# Fitting a nanobody to the helical face of a chemoreceptor zinc-binding domain

A helical surface that mixes small nonpolar side chains with long polar ones poses an awkward chemical problem. A binder has to cover the greasy parts without stranding the neighbouring charges and amides away from water. Here that surface belongs to a chemoreceptor zinc-binding domain-containing protein from a Bryobacteraceae bacterium, and the binder is a nanobody. Every structure and verdict below comes from prediction, with nothing measured.

Target sequence: MDAKVMAKRSELVSMVRRAISSHIRWRAYAQGLVAGVPVTEDKLPVAHTECRFGKWYFGEGMSAFGHLQIFKDIQGPHETLHAVYAQIHELVSRQRLAEAEAKLAQLTAISRTLIEQLELLEAEVGSR

Starting nanobody: EVQLVESGGGLVQAGGSLRLSCVASGITLSGAILAWYRQPPGNERDWVATIVDGDTYYADSVKGRFTVSRDNAKNTLYLQMNSLEPEDTATYYCWDLLNNIWGQGTLVTVSS

Numbering runs sequentially along each chain, with no antibody scheme. In the starting model, the nanobody's framework meets the target from His67 to Glu79, forming salt bridges with Lys72 and Asp73. CDR2 reaches the target's Thr80, Ala83, Gln87 and Lys103, CDR1 rests on Gln106 and Ile110, and CDR3 spans Pro77 and the helix around Thr113. Each step makes one or more substitutions in the current lead, the best design so far, and is judged against it.

## The three loops across the helices

The first step combines I33F, Y58N and L98I. The binder's Ile33 packs on the target's Gln106 and Ile110, Tyr58 only grazes Glu79, and Leu98 packs on Ala109 while its backbone hydrogen-bonds to Arg112. The variant ranks lower. Phe33 extends to the target's Thr80 and Val84, but the binder's Val52 loses Val84, Asn58 holds no steady contact, and Ile98 lacks the bond to Arg112. The ring may crowd its neighbour, though no substitution can be blamed alone.

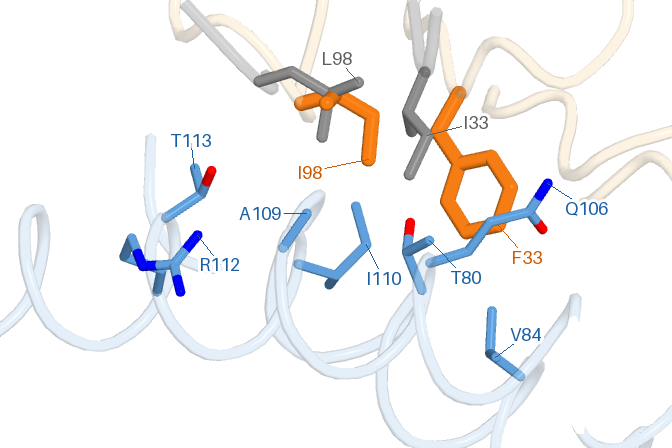
I33F and L98I near the target's Thr80, Val84, Gln106, Ala109, Ile110 and Arg112, with old side chains gray, new ones orange and target residues blue. These views use one predicted model apiece and draw its polar contacts as dashes; the text follows the consensus of the predictions, so the two can differ.

Next come V52Y and N100Y, replacing a valine that packs on the target's Val84 and Gln106 and an asparagine that just brushes Glu116 and Gln117. The pair is predicted to diminish binding sharply, and the model finds no convincing placement for the nanobody. One possibility is that tyrosine is too large for the valine's space.

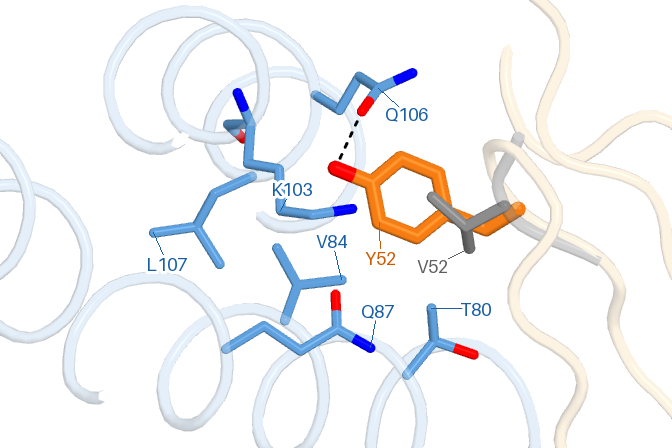
V52Y beside the target's Thr80, Val84, Gln87, Lys103 and Gln106.

Y57L and L97K follow. The binder's Tyr57 packs on the target's Ala83 and hydrogen-bonds to Gln87, while Leu97 sits on Pro77 with a backbone bond to Thr113. By the score this design is far inferior, and it has no reliable pose. A charge against proline is plausibly costly, but the loss of the tyrosine could also matter.

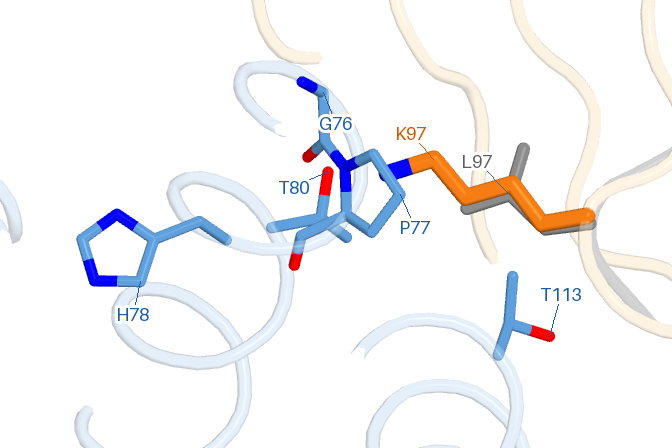
L97K, laid onto the earlier design's pose, near the target's Gly76, Pro77, Thr80 and Thr113.

Step four joins D53K, Y57I and N100Y. The binder's Asp53 forms a salt bridge with the target's Lys103, Tyr57 engages Ala83 and Gln87, and Asn100 hovers by Glu116 and Gln117. This combination ranks higher, and all three substitutions enter the current lead.

Lys53 now hydrogen-bonds to the target's Lys103 through its backbone, and Ile57 packs on Glu79 and Ala83. Tyr100 packs on Thr113 and Glu116, hydrogen-bonding to the backbone of the first and also to the second. That new foothold may help offset the lost salt bridge, but the credit is shared.

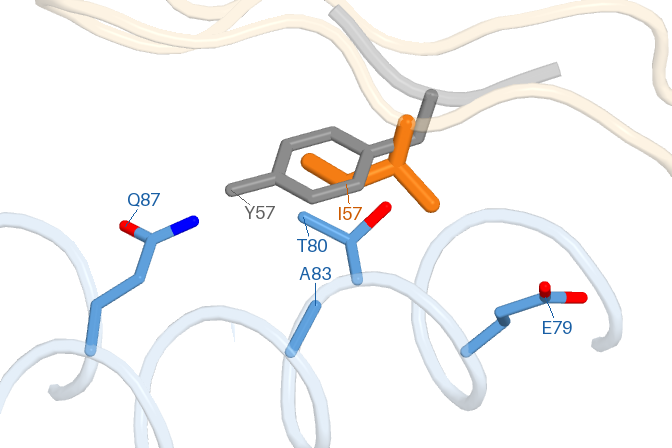
Y57I among the target's Glu79, Thr80, Ala83 and Gln87.

## CDR2 and its neighbours around the target's Thr80

I57Y alone puts tyrosine back where the binder's isoleucine touches the target's Glu79 and Ala83. The design drops far lower in rank and cannot be docked with confidence. Isoleucine therefore matters in this background. Since the starting design does accommodate Tyr57, the preference probably depends on the accompanying changes at 53 or 100.

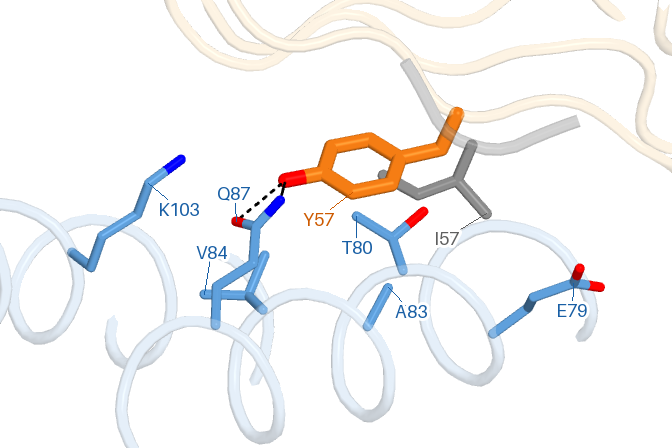
I57Y near the target's Glu79, Thr80, Ala83, Val84 and Gln87.

The sixth step makes I33E, D55N and Y58R. The binder's Ile33 lies on the target's Gln106 and Ile110, Asp55 hydrogen-bonds to Gln87, and Tyr58 skims Glu79. A steep loss of binding is predicted, with no dependable complex to inspect. A carboxylate pressed against Ile110 is a reasonable suspect, although the other two substitutions are not cleared.

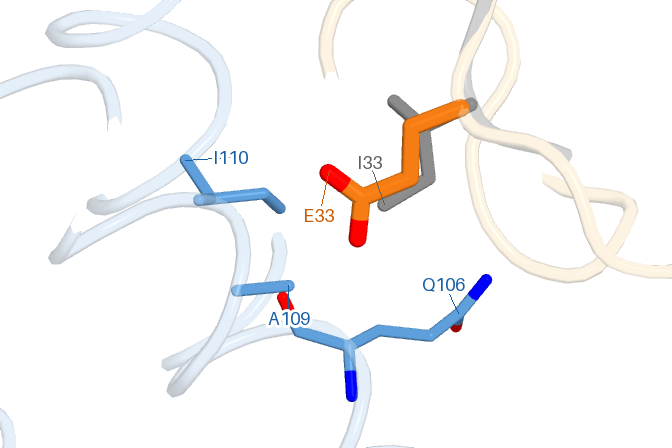
I33E, overlaid on the earlier design's pose, by the target's Gln106, Ala109 and Ile110.

T50P replaces a binder threonine that both packs on and hydrogen-bonds to the target's Thr80. The result is much inferior by the score, and its placement is uncertain. Proline has neither a hydroxyl nor a backbone NH, so it could disrupt both the contact and the nanobody's own strand.

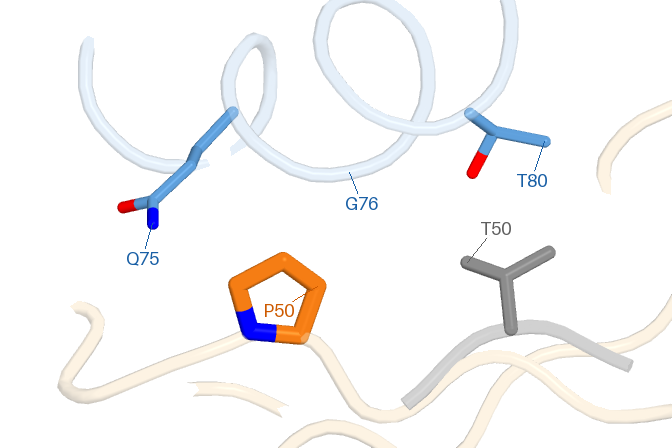
T50P, set onto the earlier design's pose, near the target's Gln75, Gly76 and Thr80.

T50H then arrives with L97H and Y100R. The binder's Thr50 holds the target's Thr80, Leu97 now packs on Pro77, Ile110 and Thr113, and Tyr100 engages Thr113 and Glu116. The trio ranks far lower and yields no trustworthy pose. Three fitted contacts change together, so the cause is unresolved. Any attraction between arginine and the target's Glu116 is evidently not enough.

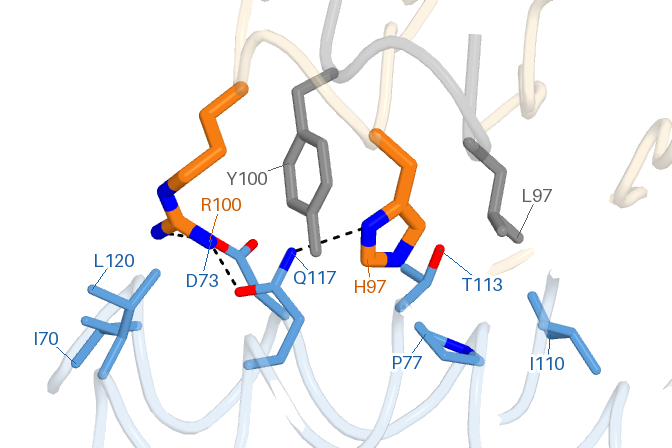
L97H and Y100R among the target's Asp73, Pro77, Ile110, Thr113, Gln117 and Leu120.

V52I and I57L are conservative on paper. In the current lead, Val52 only lightly touches the target's Thr80, Val84, Gln87, Lys103 and Gln106, while Ile57 packs on Glu79 and Ala83. The two are predicted to diminish binding greatly. Ile52 remains a marginal contact, and Leu57 keeps Ala83 while trading Glu79 for Thr80. Such small shifts do not explain so large a fall.

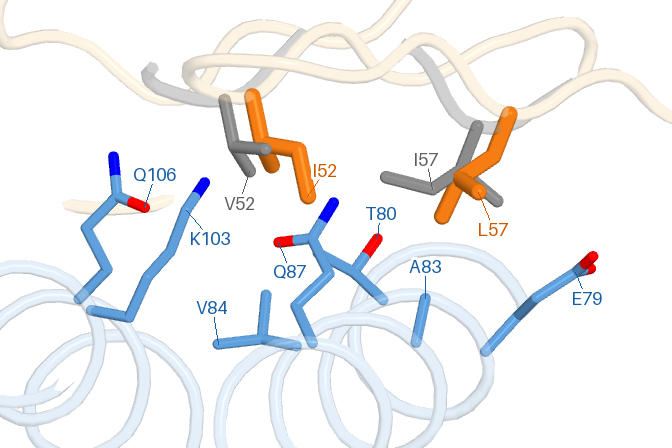
V52I and I57L facing the target's Glu79, Thr80, Ala83, Val84, Gln87 and Lys103.

T50S removes just a methyl group from the binder residue that packs and hydrogen-bonds against the target's Thr80. The variant ranks much lower, with no settled binding mode. Serine keeps the hydroxyl, which suggests that threonine's branched shape is needed too, perhaps to fill space and aim the bond. Neither proline nor histidine offers that combination.

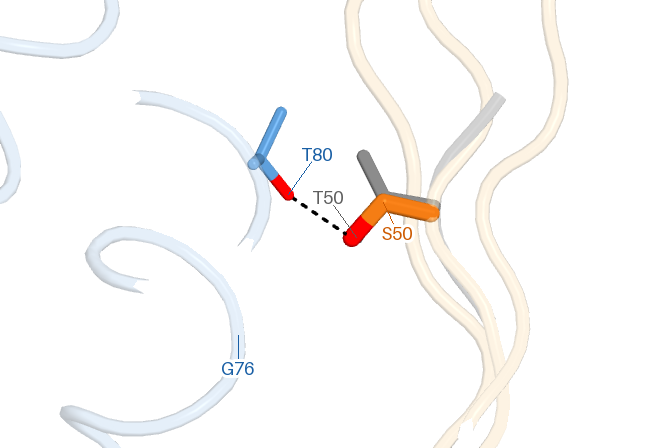
T50S next to the target's Gly76 and Thr80.

## The contacts with the target's Pro77, Gln87 and Ala109

W95H shrinks the CDR3 ring that packs on the target's Pro77. It proves inferior by the score. His95 makes no lasting contact, the binder's Tyr37 loses its packing on Asp73 and its bonds to the backbone of Asp73 and Gly76, and the binder's Asp60 comes close to the like-charged Glu79. The indole seems to help seat the framework as well as cover the proline.

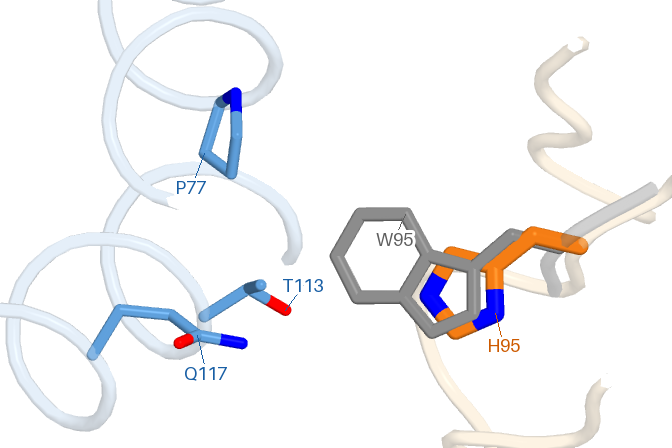
W95H near the target's Pro77, Thr113 and Gln117.

D55W puts a large aromatic in place of the binder aspartate that hydrogen-bonds to the target's Gln87. This is predicted to diminish binding. Trp55 still bonds to Gln87 and adds packing on Ala83, Val84 and Gln87, so the contacts offer no explanation. Aspartate may simply suit the CDR2 turn better.

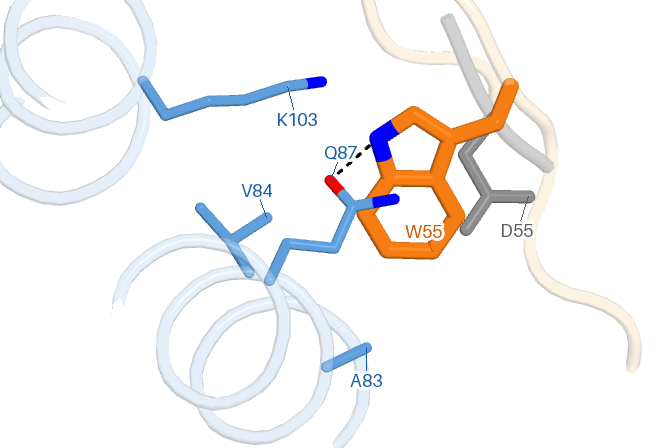
D55W beside the target's Ala83, Val84, Gln87 and Lys103.

L98H alters the binder leucine resting on the target's Ala109. The design falls far lower in the ranking, and the model cannot place it firmly. An alanine methyl gives a polar imidazole nothing to bond with, which may be why the exchange is costly.

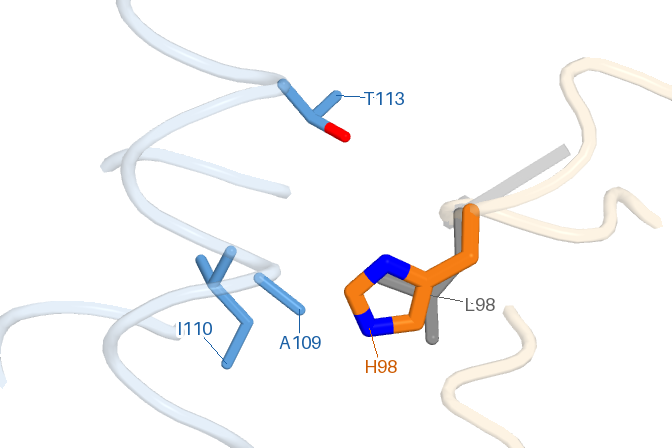
L98H, superimposed on the earlier design's pose, near the target's Ala109, Ile110 and Thr113.

With I33S, a small hydroxyl side chain replaces the binder isoleucine lying on the target's Gln106 and Ile110. The score marks it as greatly inferior, and no credible pose emerges. This single substitution suggests that position 33 needs nonpolar bulk, in keeping with the earlier glutamate variant.

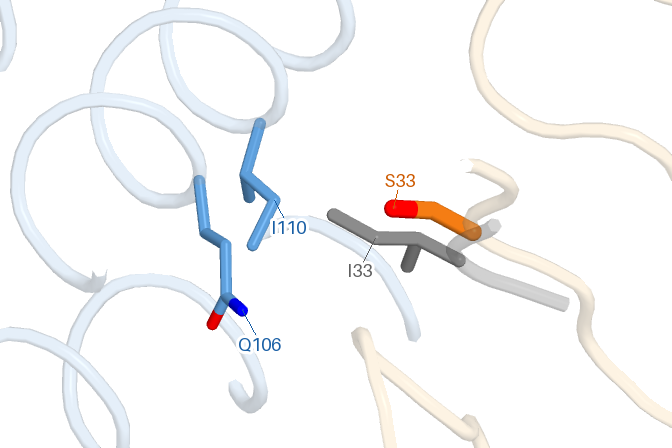
I33S opposite the target's Gln106 and Ile110.

## The loops around the target's Ala83, Ile110 and Thr113

L97M and L98M change adjacent CDR3 leucines. The first packs on the target's Pro77, Ile110 and Thr113, with a backbone bond to Thr113, and the second on Ala109. Together they are predicted to boost binding, and both join the current lead. The methionines keep exactly the same partners. Their flexible, unbranched chains may settle more comfortably on the helices, but the contacts do not show why, or which one matters.

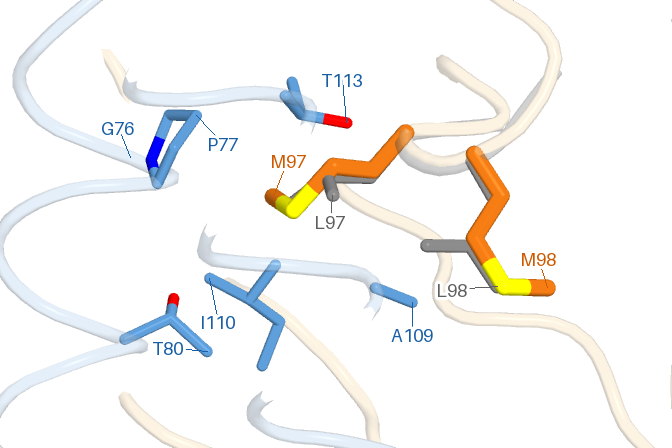
L97M and L98M against the target's Pro77, Ala109, Ile110 and Thr113.

I57Y returns in this methionine background, where the binder's Ile57 packs only on the target's Ala83. It ranks far lower. This time the tyrosine can be seen packing on Thr80, Ala83, Val84 and Gln87 and hydrogen-bonding to Gln87. However, the binder's Lys53 loses its backbone bond to Lys103, and Met97 loses Ile110. The ring may gain its local contacts by shifting the rest of the nanobody.

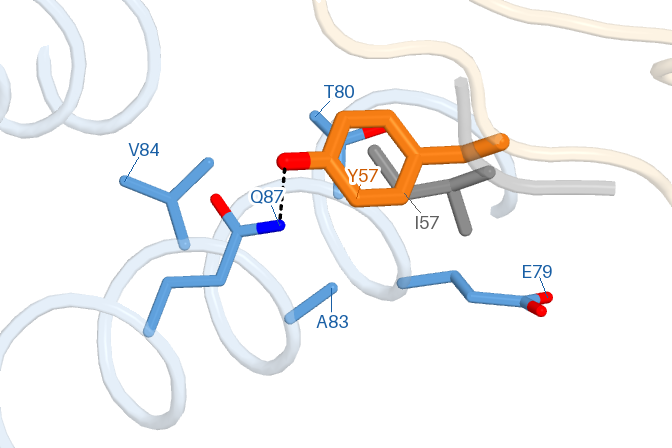
I57Y across the target's Thr80, Ala83, Val84 and Gln87.

I33M is paired with Y100L. The binder's Ile33 contacts the target's Gln106 and Ile110, and Tyr100 packs on Thr113 and Glu116 with a hydrogen bond to Glu116. The rank is essentially unchanged, so the current lead stays. Met33 adds the target's Ala109 and the binder's Trp95 picks up Gln117, while Leu100 makes only glancing contact and Met97 loses Ile110 and Thr113. Gains and losses may cancel.

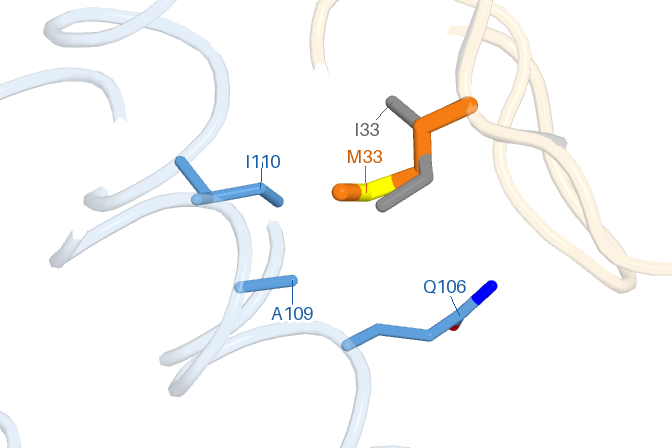
I33M by the target's Gln106, Ala109 and Ile110.

Y100W alone enlarges the binder ring that packs on the target's Thr113 and Glu116 and hydrogen-bonds to the glutamate. The variant is superior by the score and is kept. Trp100 gives up the hydrogen bond but extends its packing to Gln117 and Leu120. Broad coverage of this helix appears to be worth more than that polar contact.

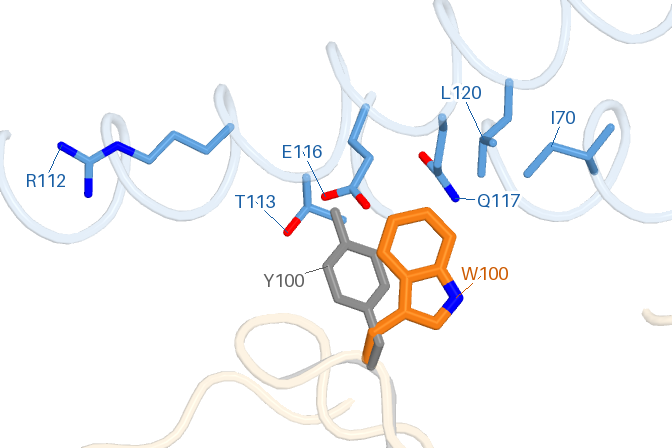
Y100W along the target's Thr113, Glu116, Gln117 and Leu120.

## The assembled interface

The best design overall carries D53K, Y57I, L97M, L98M and N100W relative to the start. It ranks far higher than the starting nanobody, and its interface is predicted with confidence.

Final nanobody: EVQLVESGGGLVQAGGSLRLSCVASGITLSGAILAWYRQPPGNERDWVATIVKGDTIYADSVKGRFTVSRDNAKNTLYLQMNSLEPEDTATYYCWDMMNWIWGQGTLVTVSS

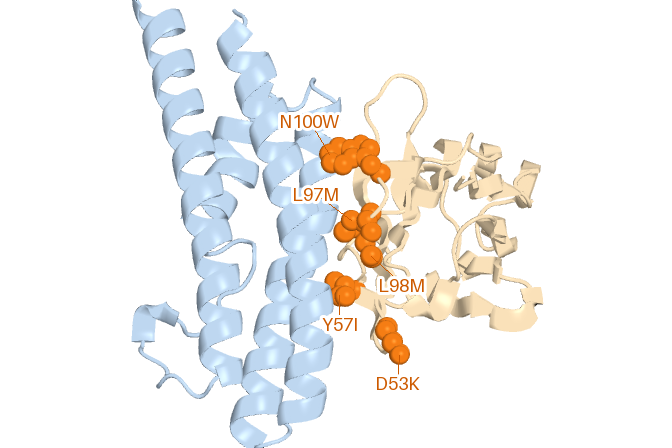
The whole final complex, with the target pale blue, the binder pale orange and the side chains that differ from the start as orange spheres.

## What this target wants from a binder

The predictions favor nonpolar cover over the target's Pro77 and the helix from Gln106 to Leu120. On the binder, that means Trp95 on the proline, methionines at 97 and 98, and a broad indole at 100. Position 33 calls for an aliphatic side chain, with isoleucine retained and methionine apparently tolerated alongside Leu100.

In CDR2 the preferences are for compact shapes: Thr50 against the target's Thr80, Ile57 on Ala83 and Asp55 bonding to Gln87. The binder's Val52 and Lys53 belong to the favored set, though neither is tested alone. Framework residues Tyr37, Glu44, Arg45, Asp46, Trp47 and Trp102 hold the target from His67 to Glu79, including the salt bridges to Lys72 and Asp73, but are never varied.

The models argue against serine at binder position 33, histidine at 95 or 98, and even a slight trimming of Thr50. Charges at 33 or 97 are suspect, although they appear only in combinations. Extra contacts are no guarantee either: tryptophan at 55, and tyrosine at 57 in the later designs, touch more of the target yet are predicted to weaken binding.